Interviewer: The target is an isochorismatase-like domain-containing protein from Bacillota.

Target sequence: MDTALVIIDVQNDYFPQGKCELFQSEQALKVTKRLLEHFRERKLPIFYVQHISPEGAAFFLPNTKGVQLHKEIEPLGSEYIIVKHTPNGFHETTLQEKLTSLSIKNLVMCGMMTHMCVDTTVRAAKDLGYLVTLVSDACATKDLEWNGRKLPASLINDVYMASLNGRFATVMSSTDYLL

Starting binder sequence: GLSRDTYYKFQQGLYNFQNRNGIDTDTDPRDFTPEEKAAAKEFLEAFMGVQLTDEEYEEFLDFIDDLLNNQ

Computed backbone of the complex, before any changes:
Amino acid sequence: MDTALVIIDVQNDYFPQGKCELFQSEQALKVTKRLLEHFRERKLPIFYVQHISPEGAAFFLPNTKGVQLHKEIEPLGSEYIIVKHTPNGFHETTLQEKLTSLSIKNLVMCGMMTHMCVDTTVRAAKDLGYLVTLVSDACATKDLEWNGRKLPASLINDVYMASLNGRFATVMSSTDYLL
Amino acid sequence: GLSRDTYYKFQQGLYNFQNRNGIDTDTDPRDFTPEEKAAAKEFLEAFMGVQLTDEEYEEFLDFIDDLLNNQ
């Protein structure tokens, strides 16, 4: 099969007691775990993208609990961990090289944050020629603010899913994907 | 020489091992009992896909300390 799961930045700082807790991050994690189990049952490749921030950043600092992948989606030794330092999971990483080595053409993508690393990586994947399925309820983000106006995380998720759907990805719920 | 990617995988492996074994993730791996150390090495060998001598295991711990001190 030419399909892989790509889990983006599901790391401890985005969860309760982390430095940058996201809206409903635990709900997105439960869906991510179901996707992970589904791919493992089918012996399909699984990629974990891990973001590591430079010294002085607010979160995902090296050698902290915050940067570690969440224990509920603990990688197996046979699964792939891709370290990145920018929002784009392909930029200066081994992701494309490893996907190519496995002849992967289809990516099922999920993770955090919807408006940042997920958005950037989905768009890059499309530009590189991959077919992308984005699992909307396995993604999470946070409130943003612009010109004094608060933008709630749920609205941001909807806007980014609407923007990505069609041209960059097939966006669907986990319920529809896992049928 | 260890690459930073290998180092990050080692750190993730230690975190996984401690969680699986109910060891506080703030515990310094140098404070593991001999039995815990042997189990950690075996787990890490499987997780990383390599064989580790006791000296290599200690080198990974030293590398983690050096990274922390040089940030």

Designer: All structures and binding changes here are computed from modelled interfaces rather than measured.

Interviewer: What does the binder substitution R4Q do?

Designer: It is predicted to destabilize the complex. R4, in helix 1, has no consistent target partner, yet with glutamine there the binder has no reliable placement. The contacts don't explain why.

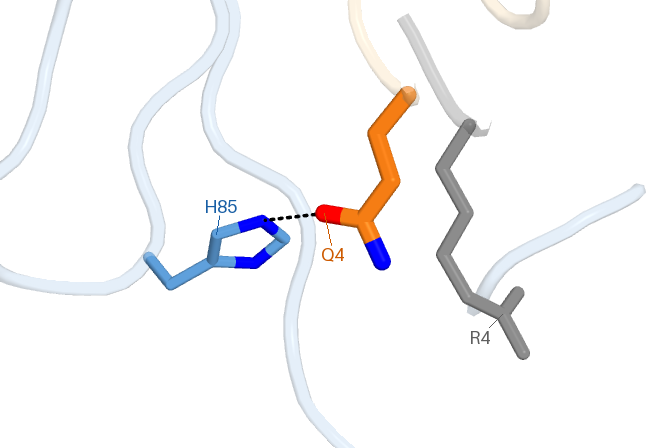
R4Q near target H85, with the old side chain gray, the new one orange and target residues blue. Only one of the repeated predictions is pictured each time, with dashes for its possible hydrogen bonds; a bond that most other predictions lack is treated as absent in the text.

Interviewer: How about N16E?

Designer: The prediction is deleterious. N16 in helix 1 rests against target E74, and the variant finds no clear binding position. Placing one carboxylate beside another probably causes repulsion.

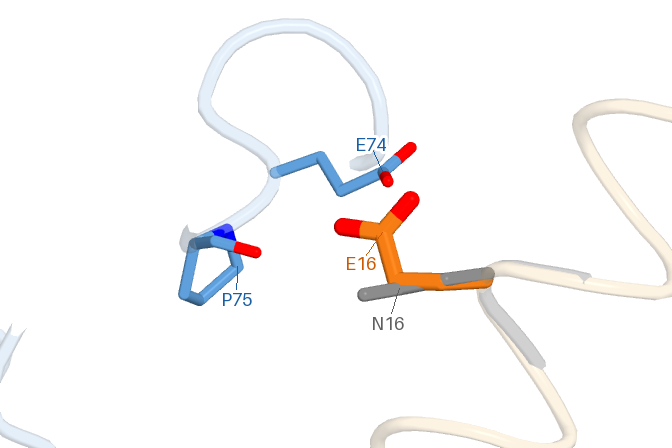
N16E laid onto the earlier design's pose, with target E74 and P75.

Interviewer: And D26Y?

Designer: That is also predicted to be deleterious. The binder's loop residue D26 forms a salt bridge with target K65. Tyrosine cannot supply the negative charge, which may be why the docking becomes uncertain.

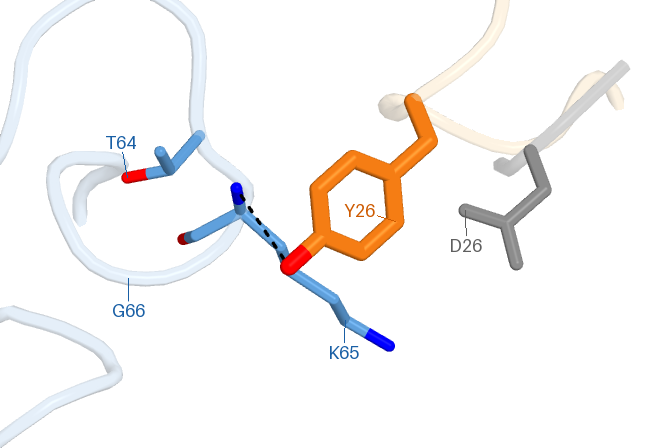
D26Y with target T64, K65 and G66.

Interviewer: What happens with N16R/N19D?

Designer: Together they are predicted to destabilize the complex. These helix 1 asparagines lie against target E74 and K71, respectively. The new charges look complementary on paper, but no convincing arrangement emerges, and neither substitution can be blamed alone.

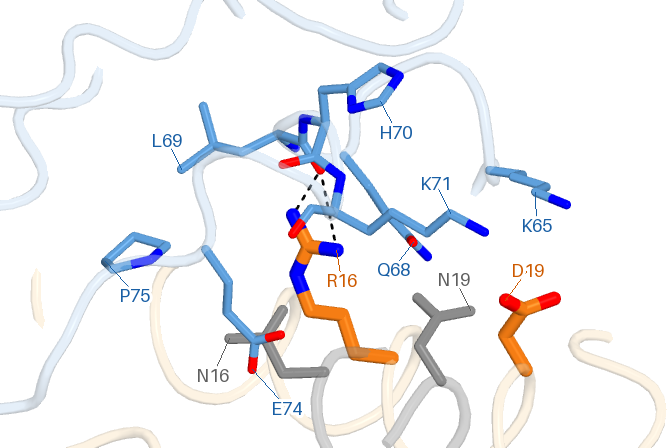
N16R/N19D with nearby target residues, including K71 and E74.

Interviewer: What about D66E?

Designer: It is predicted to be neutral. Neither acid engages the target steadily from this spot in helix 3, and the charge is preserved. The starting design remains the running best.

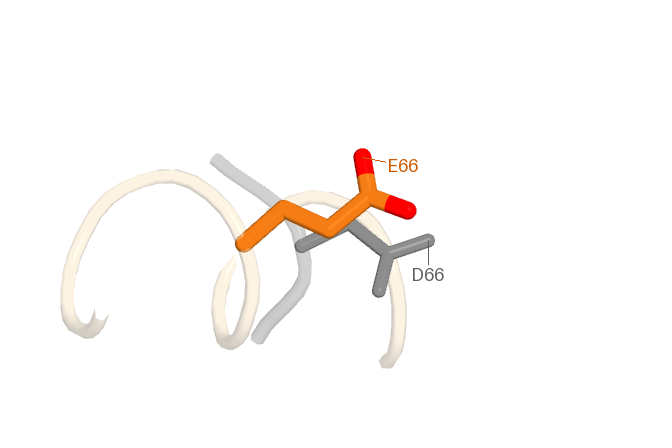
D66E, with no target residue close enough to draw.

Interviewer: How does Y7K fare?

Designer: It comes out as deleterious in the prediction. Y7 in helix 1 only grazes target N63, yet lysine leaves the binding mode unresolved. So light a contact hardly explains that.

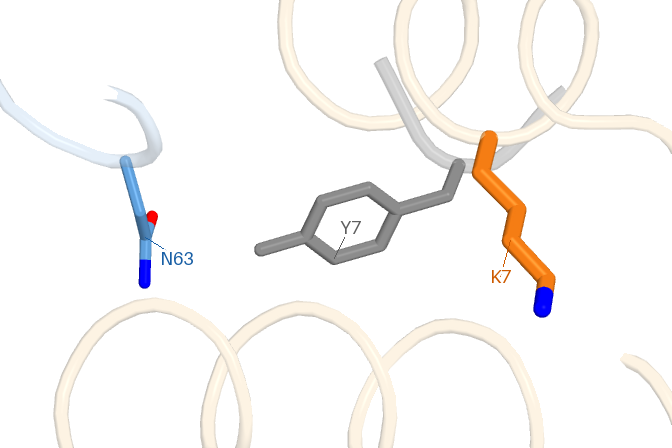
Y7K with target N63.

Interviewer: And the trial with N16V/F47M?

Designer: The pair is predicted to destabilize the complex. Binder N16 meets target E74, while F47 in helix 2 lies on the target's P75, L76 and G77 loop. The variant cannot be placed with confidence. Flexible methionine may cover that loop less well than a flat ring, but this trial doesn't separate the substitutions.

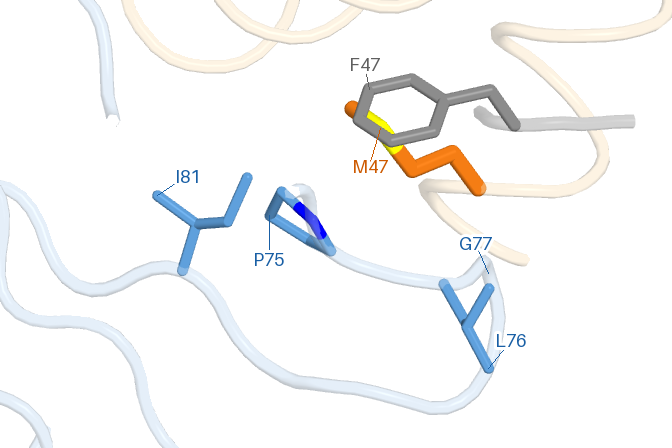
F47M with target P75, L76, G77 and I81.

Interviewer: What does G49K do?

Designer: It is predicted to stabilize the complex greatly, and it becomes the running best. Neither residue at this helix 2 position holds a target contact. Elsewhere, binder R4 and D5 gain hydrogen bonds to target H85, and D5 settles against target V83. Binder N19, F47 and L68 lose contact with target K71, L76 and N63, respectively. Lysine favors a helix more than glycine does, so it may help indirectly by firming up the binder.

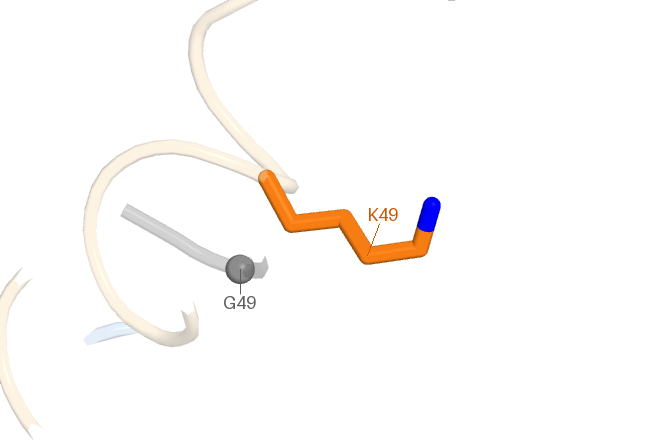
G49K, with no target residue near enough to show.

Interviewer: What about adding V50K?

Designer: The predicted effect is neutral, so valine stays. V50 in helix 2 touches target G77, S78 and Y80, and lysine gives up Y80. Binder D5 loses its bond to target H85, and binder K9 leaves target I81 and V83. In exchange, binder Q12 and N16 reach target P75, and binder N19 regains target K71. The changes seem to cancel.

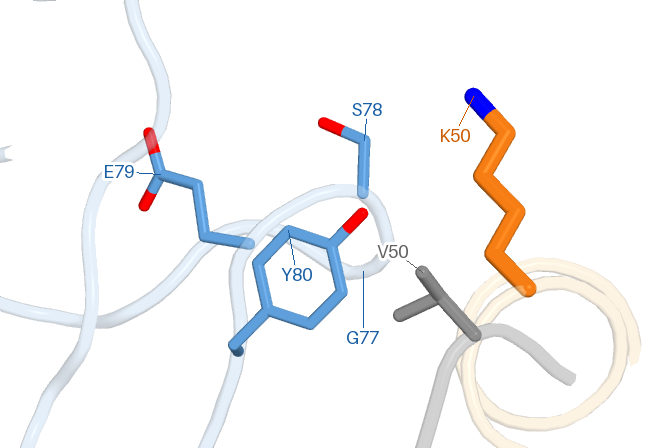
V50K with target G77, S78, E79 and Y80.

Interviewer: And T25D?

Designer: It is predicted to be deleterious. In the binder's loop, threonine's hydrogen bond to target K65 becomes a salt bridge. Binder D26 already pairs with that lysine, so another acid may add more repulsion and desolvation cost than attraction.

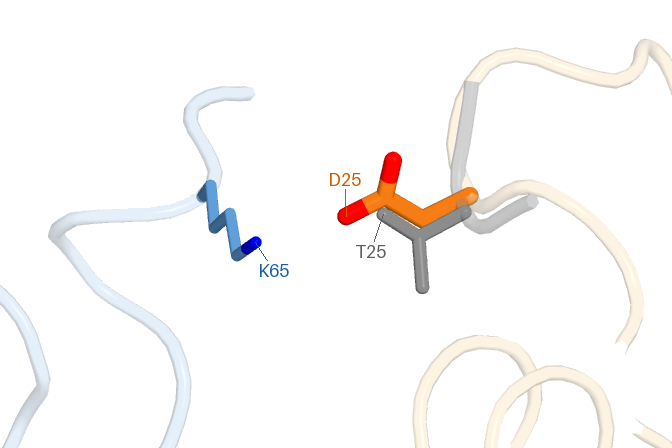
T25D with target K65.

Interviewer: How does D5L/R20K fare?

Designer: This helix 1 pair is predicted to destabilize the complex severely. Leucine still touches target V83 but cannot hydrogen-bond to H85. Lysine, shorter than arginine, only brushes target E74, losing the salt bridge. Binder R4, Y8 and K9 also lose contacts with target H85, P62 and I81, respectively. Either substitution could be responsible.

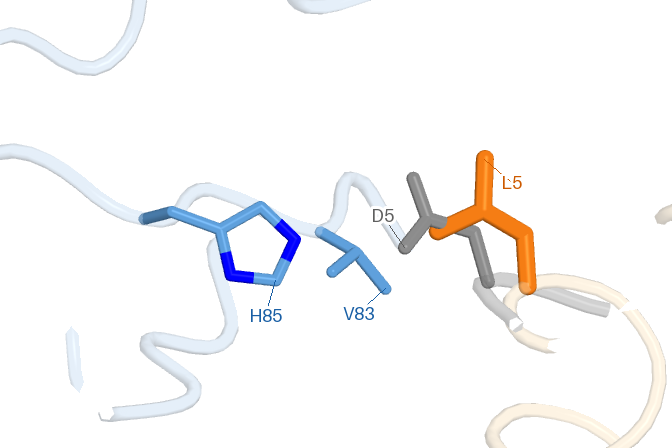
D5L with target V83 and H85.

Interviewer: What about D5W alone?

Designer: The prediction is strongly deleterious. Aspartate fits against target V83 while bonding to H85, whereas tryptophan gives no dependable complex. As with leucine, a larger hydrophobic side chain seems a poor replacement for a small hydrogen-bond acceptor.

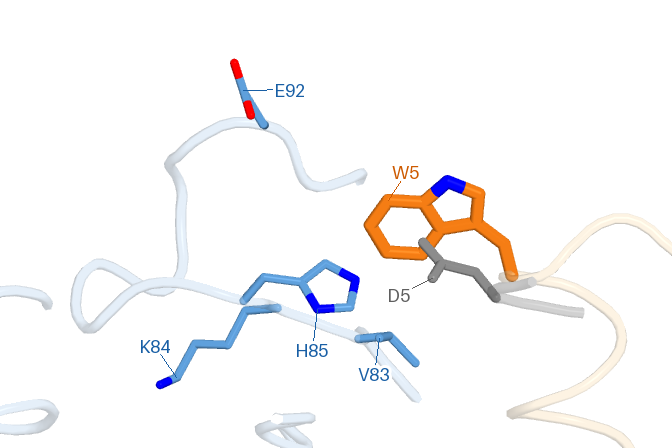
D5W with target V83, K84, H85 and E92.

Interviewer: What happens with Q51E?

Designer: A large destabilization is predicted. Q51 in helix 2 hydrogen-bonds to the backbone of target E79 and I81 and lies against I81. With glutamate, the binder's placement is uncertain. The shape is similar, but glutamate cannot donate a hydrogen bond and brings charge near an acidic residue, which probably matters here.

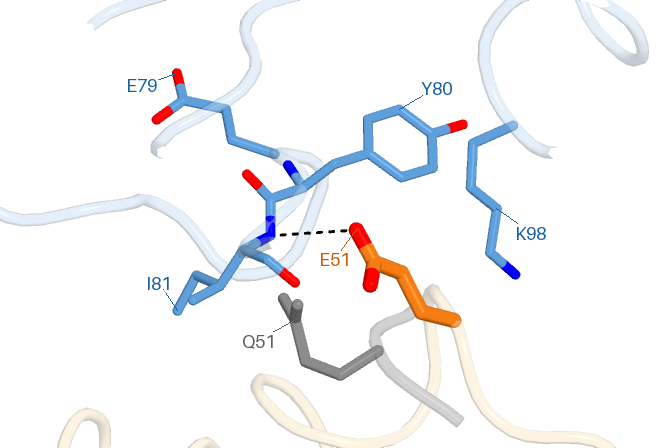
Q51E with target E79, Y80, I81 and K98.

Interviewer: And N16V alone?

Designer: It is predicted to be beneficial and joins G49K in the running best. Valine keeps the contact with target E74, although binder Q12 loses a hydrogen bond to target Q50, and binder V50 leaves target G77 and S78. Those contacts don't explain the gain, though a compact, uncharged side chain may suit the spot. The earlier N16V/F47M result could reflect the methionine or the absence of G49K.

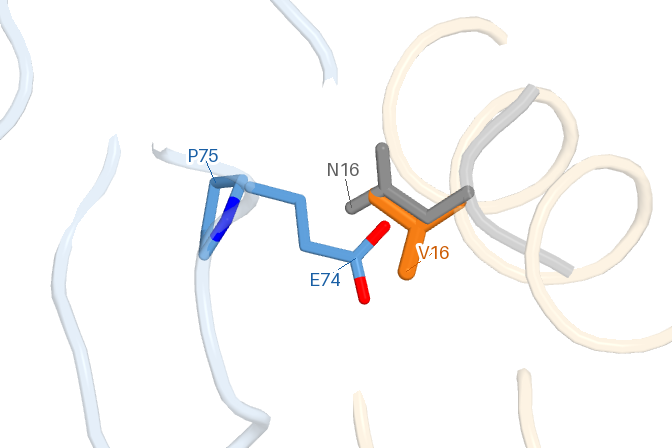
N16V with target E74 and P75.

Interviewer: What does Y8K/V16N do?

Designer: It is predicted to be highly deleterious, with no well-defined binding mode. Y8 in helix 1 nestles among target I52, P62, V83 and H85, a largely nonpolar patch that likely suits a ring better than a charged lysine. However, V16N also undoes the previous gain beside target E74, so the cost of Y8K isn't isolated.

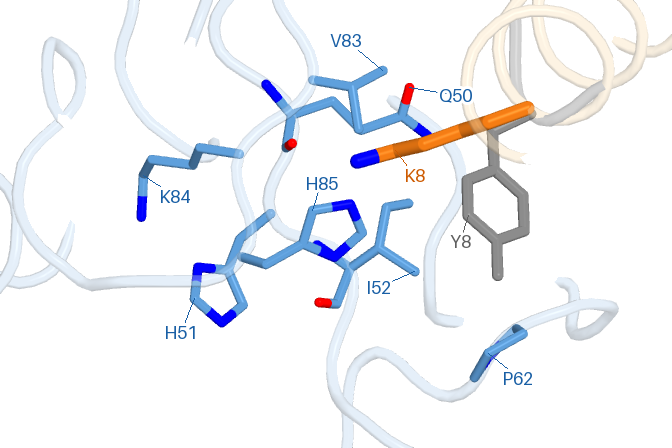
Y8K laid onto the earlier design's pose, with target residues including I52, P62, V83 and H85.

Interviewer: How about V50E/Q51I?

Designer: These are predicted to destabilize the complex sharply. Binder V50 leans on target Y80, and binder Q51 bonds to the backbone of target E79 and I81. The variant has no trustworthy placement. Isoleucine's side chain cannot make those bonds, consistent with Q51E, but the new acid at 50 may contribute.

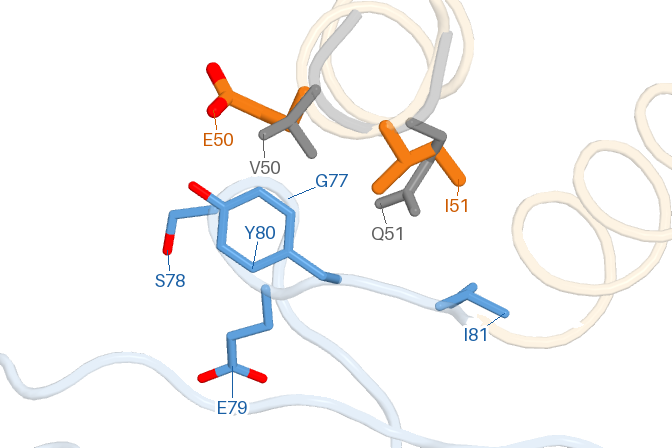
V50E/Q51I laid onto the earlier design's pose, with target G77 through I81.

Interviewer: And R4K/K9L?

Designer: This helix 1 pair is predicted to stabilize the complex and enters the running best. K4 gives up arginine's contacts with target H85, while L9 lies on target I81 and V83 as lysine did. Binder R20 gains a hydrogen bond to the backbone of target P75, and the backbone of binder Q51 gains one to target K98, though binder Y8 leaves target V83. Leucine plausibly matches the hydrophobic strand better, but neither substitution can take sole credit.

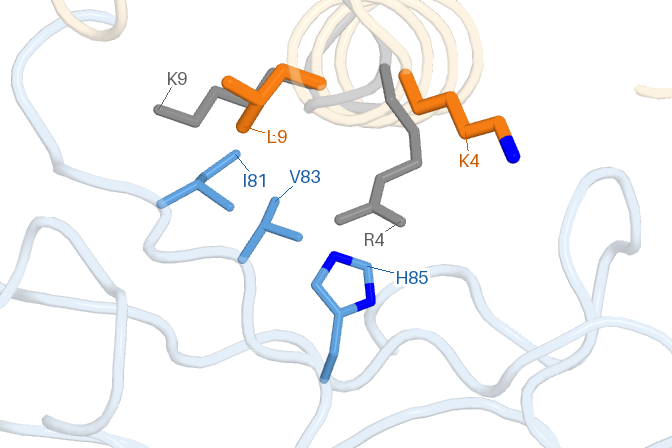
R4K/K9L with target I81, V83 and H85.

Interviewer: What about N19Q?

Designer: It is predicted to be deleterious, so asparagine stays. Either amide in helix 1 only skims target K71 and E74. Binder F47 loses contact with target P75, suggesting an indirect cost.

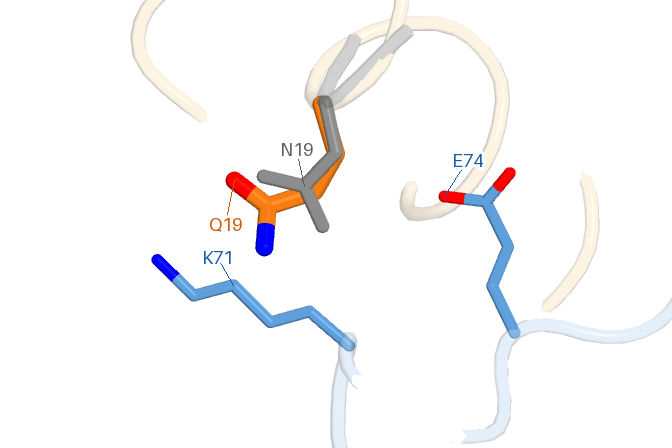
N19Q with target K71 and E74.

Interviewer: Which design is best overall?

Designer: The one carrying R4K/K9L/N16V/G49K, which has a confidently modelled interface and is predicted to form a far more stable complex than the start.

Its sequence is: GLSKDTYYLFQQGLYVFQNRNGIDTDTDPRDFTPEEKAAAKEFLEAFMKVQLTDEEYEEFLDFIDDLLNNQ

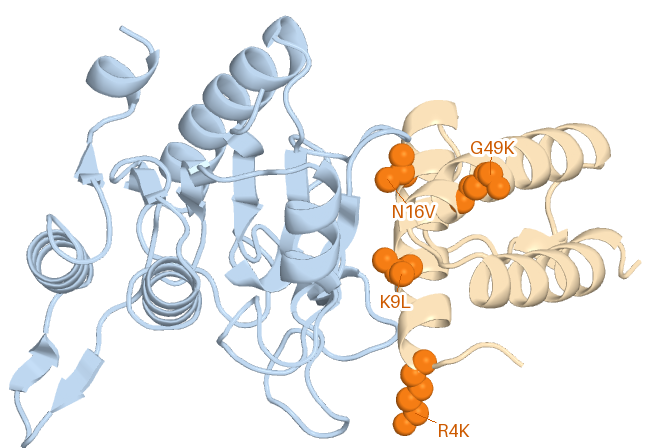
The final complex, with the target pale blue, the binder pale orange and side chains that differ from the start as orange spheres.

Interviewer: What does this target want from a binder?

Designer: The predictions favor nonpolar packing surrounded by specific polar contacts. On the binder, that means an aromatic Y8 against target I52, P62 and H85, a hydrophobic L9 on target I81 and V83, and a compact V16 beside target E74. From helix 2, F47 covers target P75 and I81, while V50 meets target S78 and Y80 and tolerates lysine.

The favored polar residues are a small acid at 5 for target H85, arginine at 20 for target E74, glutamine at 51 for the backbone of target E79 and I81, and T25 with D26 for target K65. Binder Q11, Q12 and Y15 add hydrogen bonds to target N63, Q50 and N12, respectively, though no trial varies them. Away from the contacts, lysine is strongly preferred to glycine at 49.

The predictions argue against bulky hydrophobic residues at 5, acids at 16, 25 or 51, and tyrosine in place of the acid at 26. They also caution against treating positions 4, 7 and 19 as free to change just because they make little contact.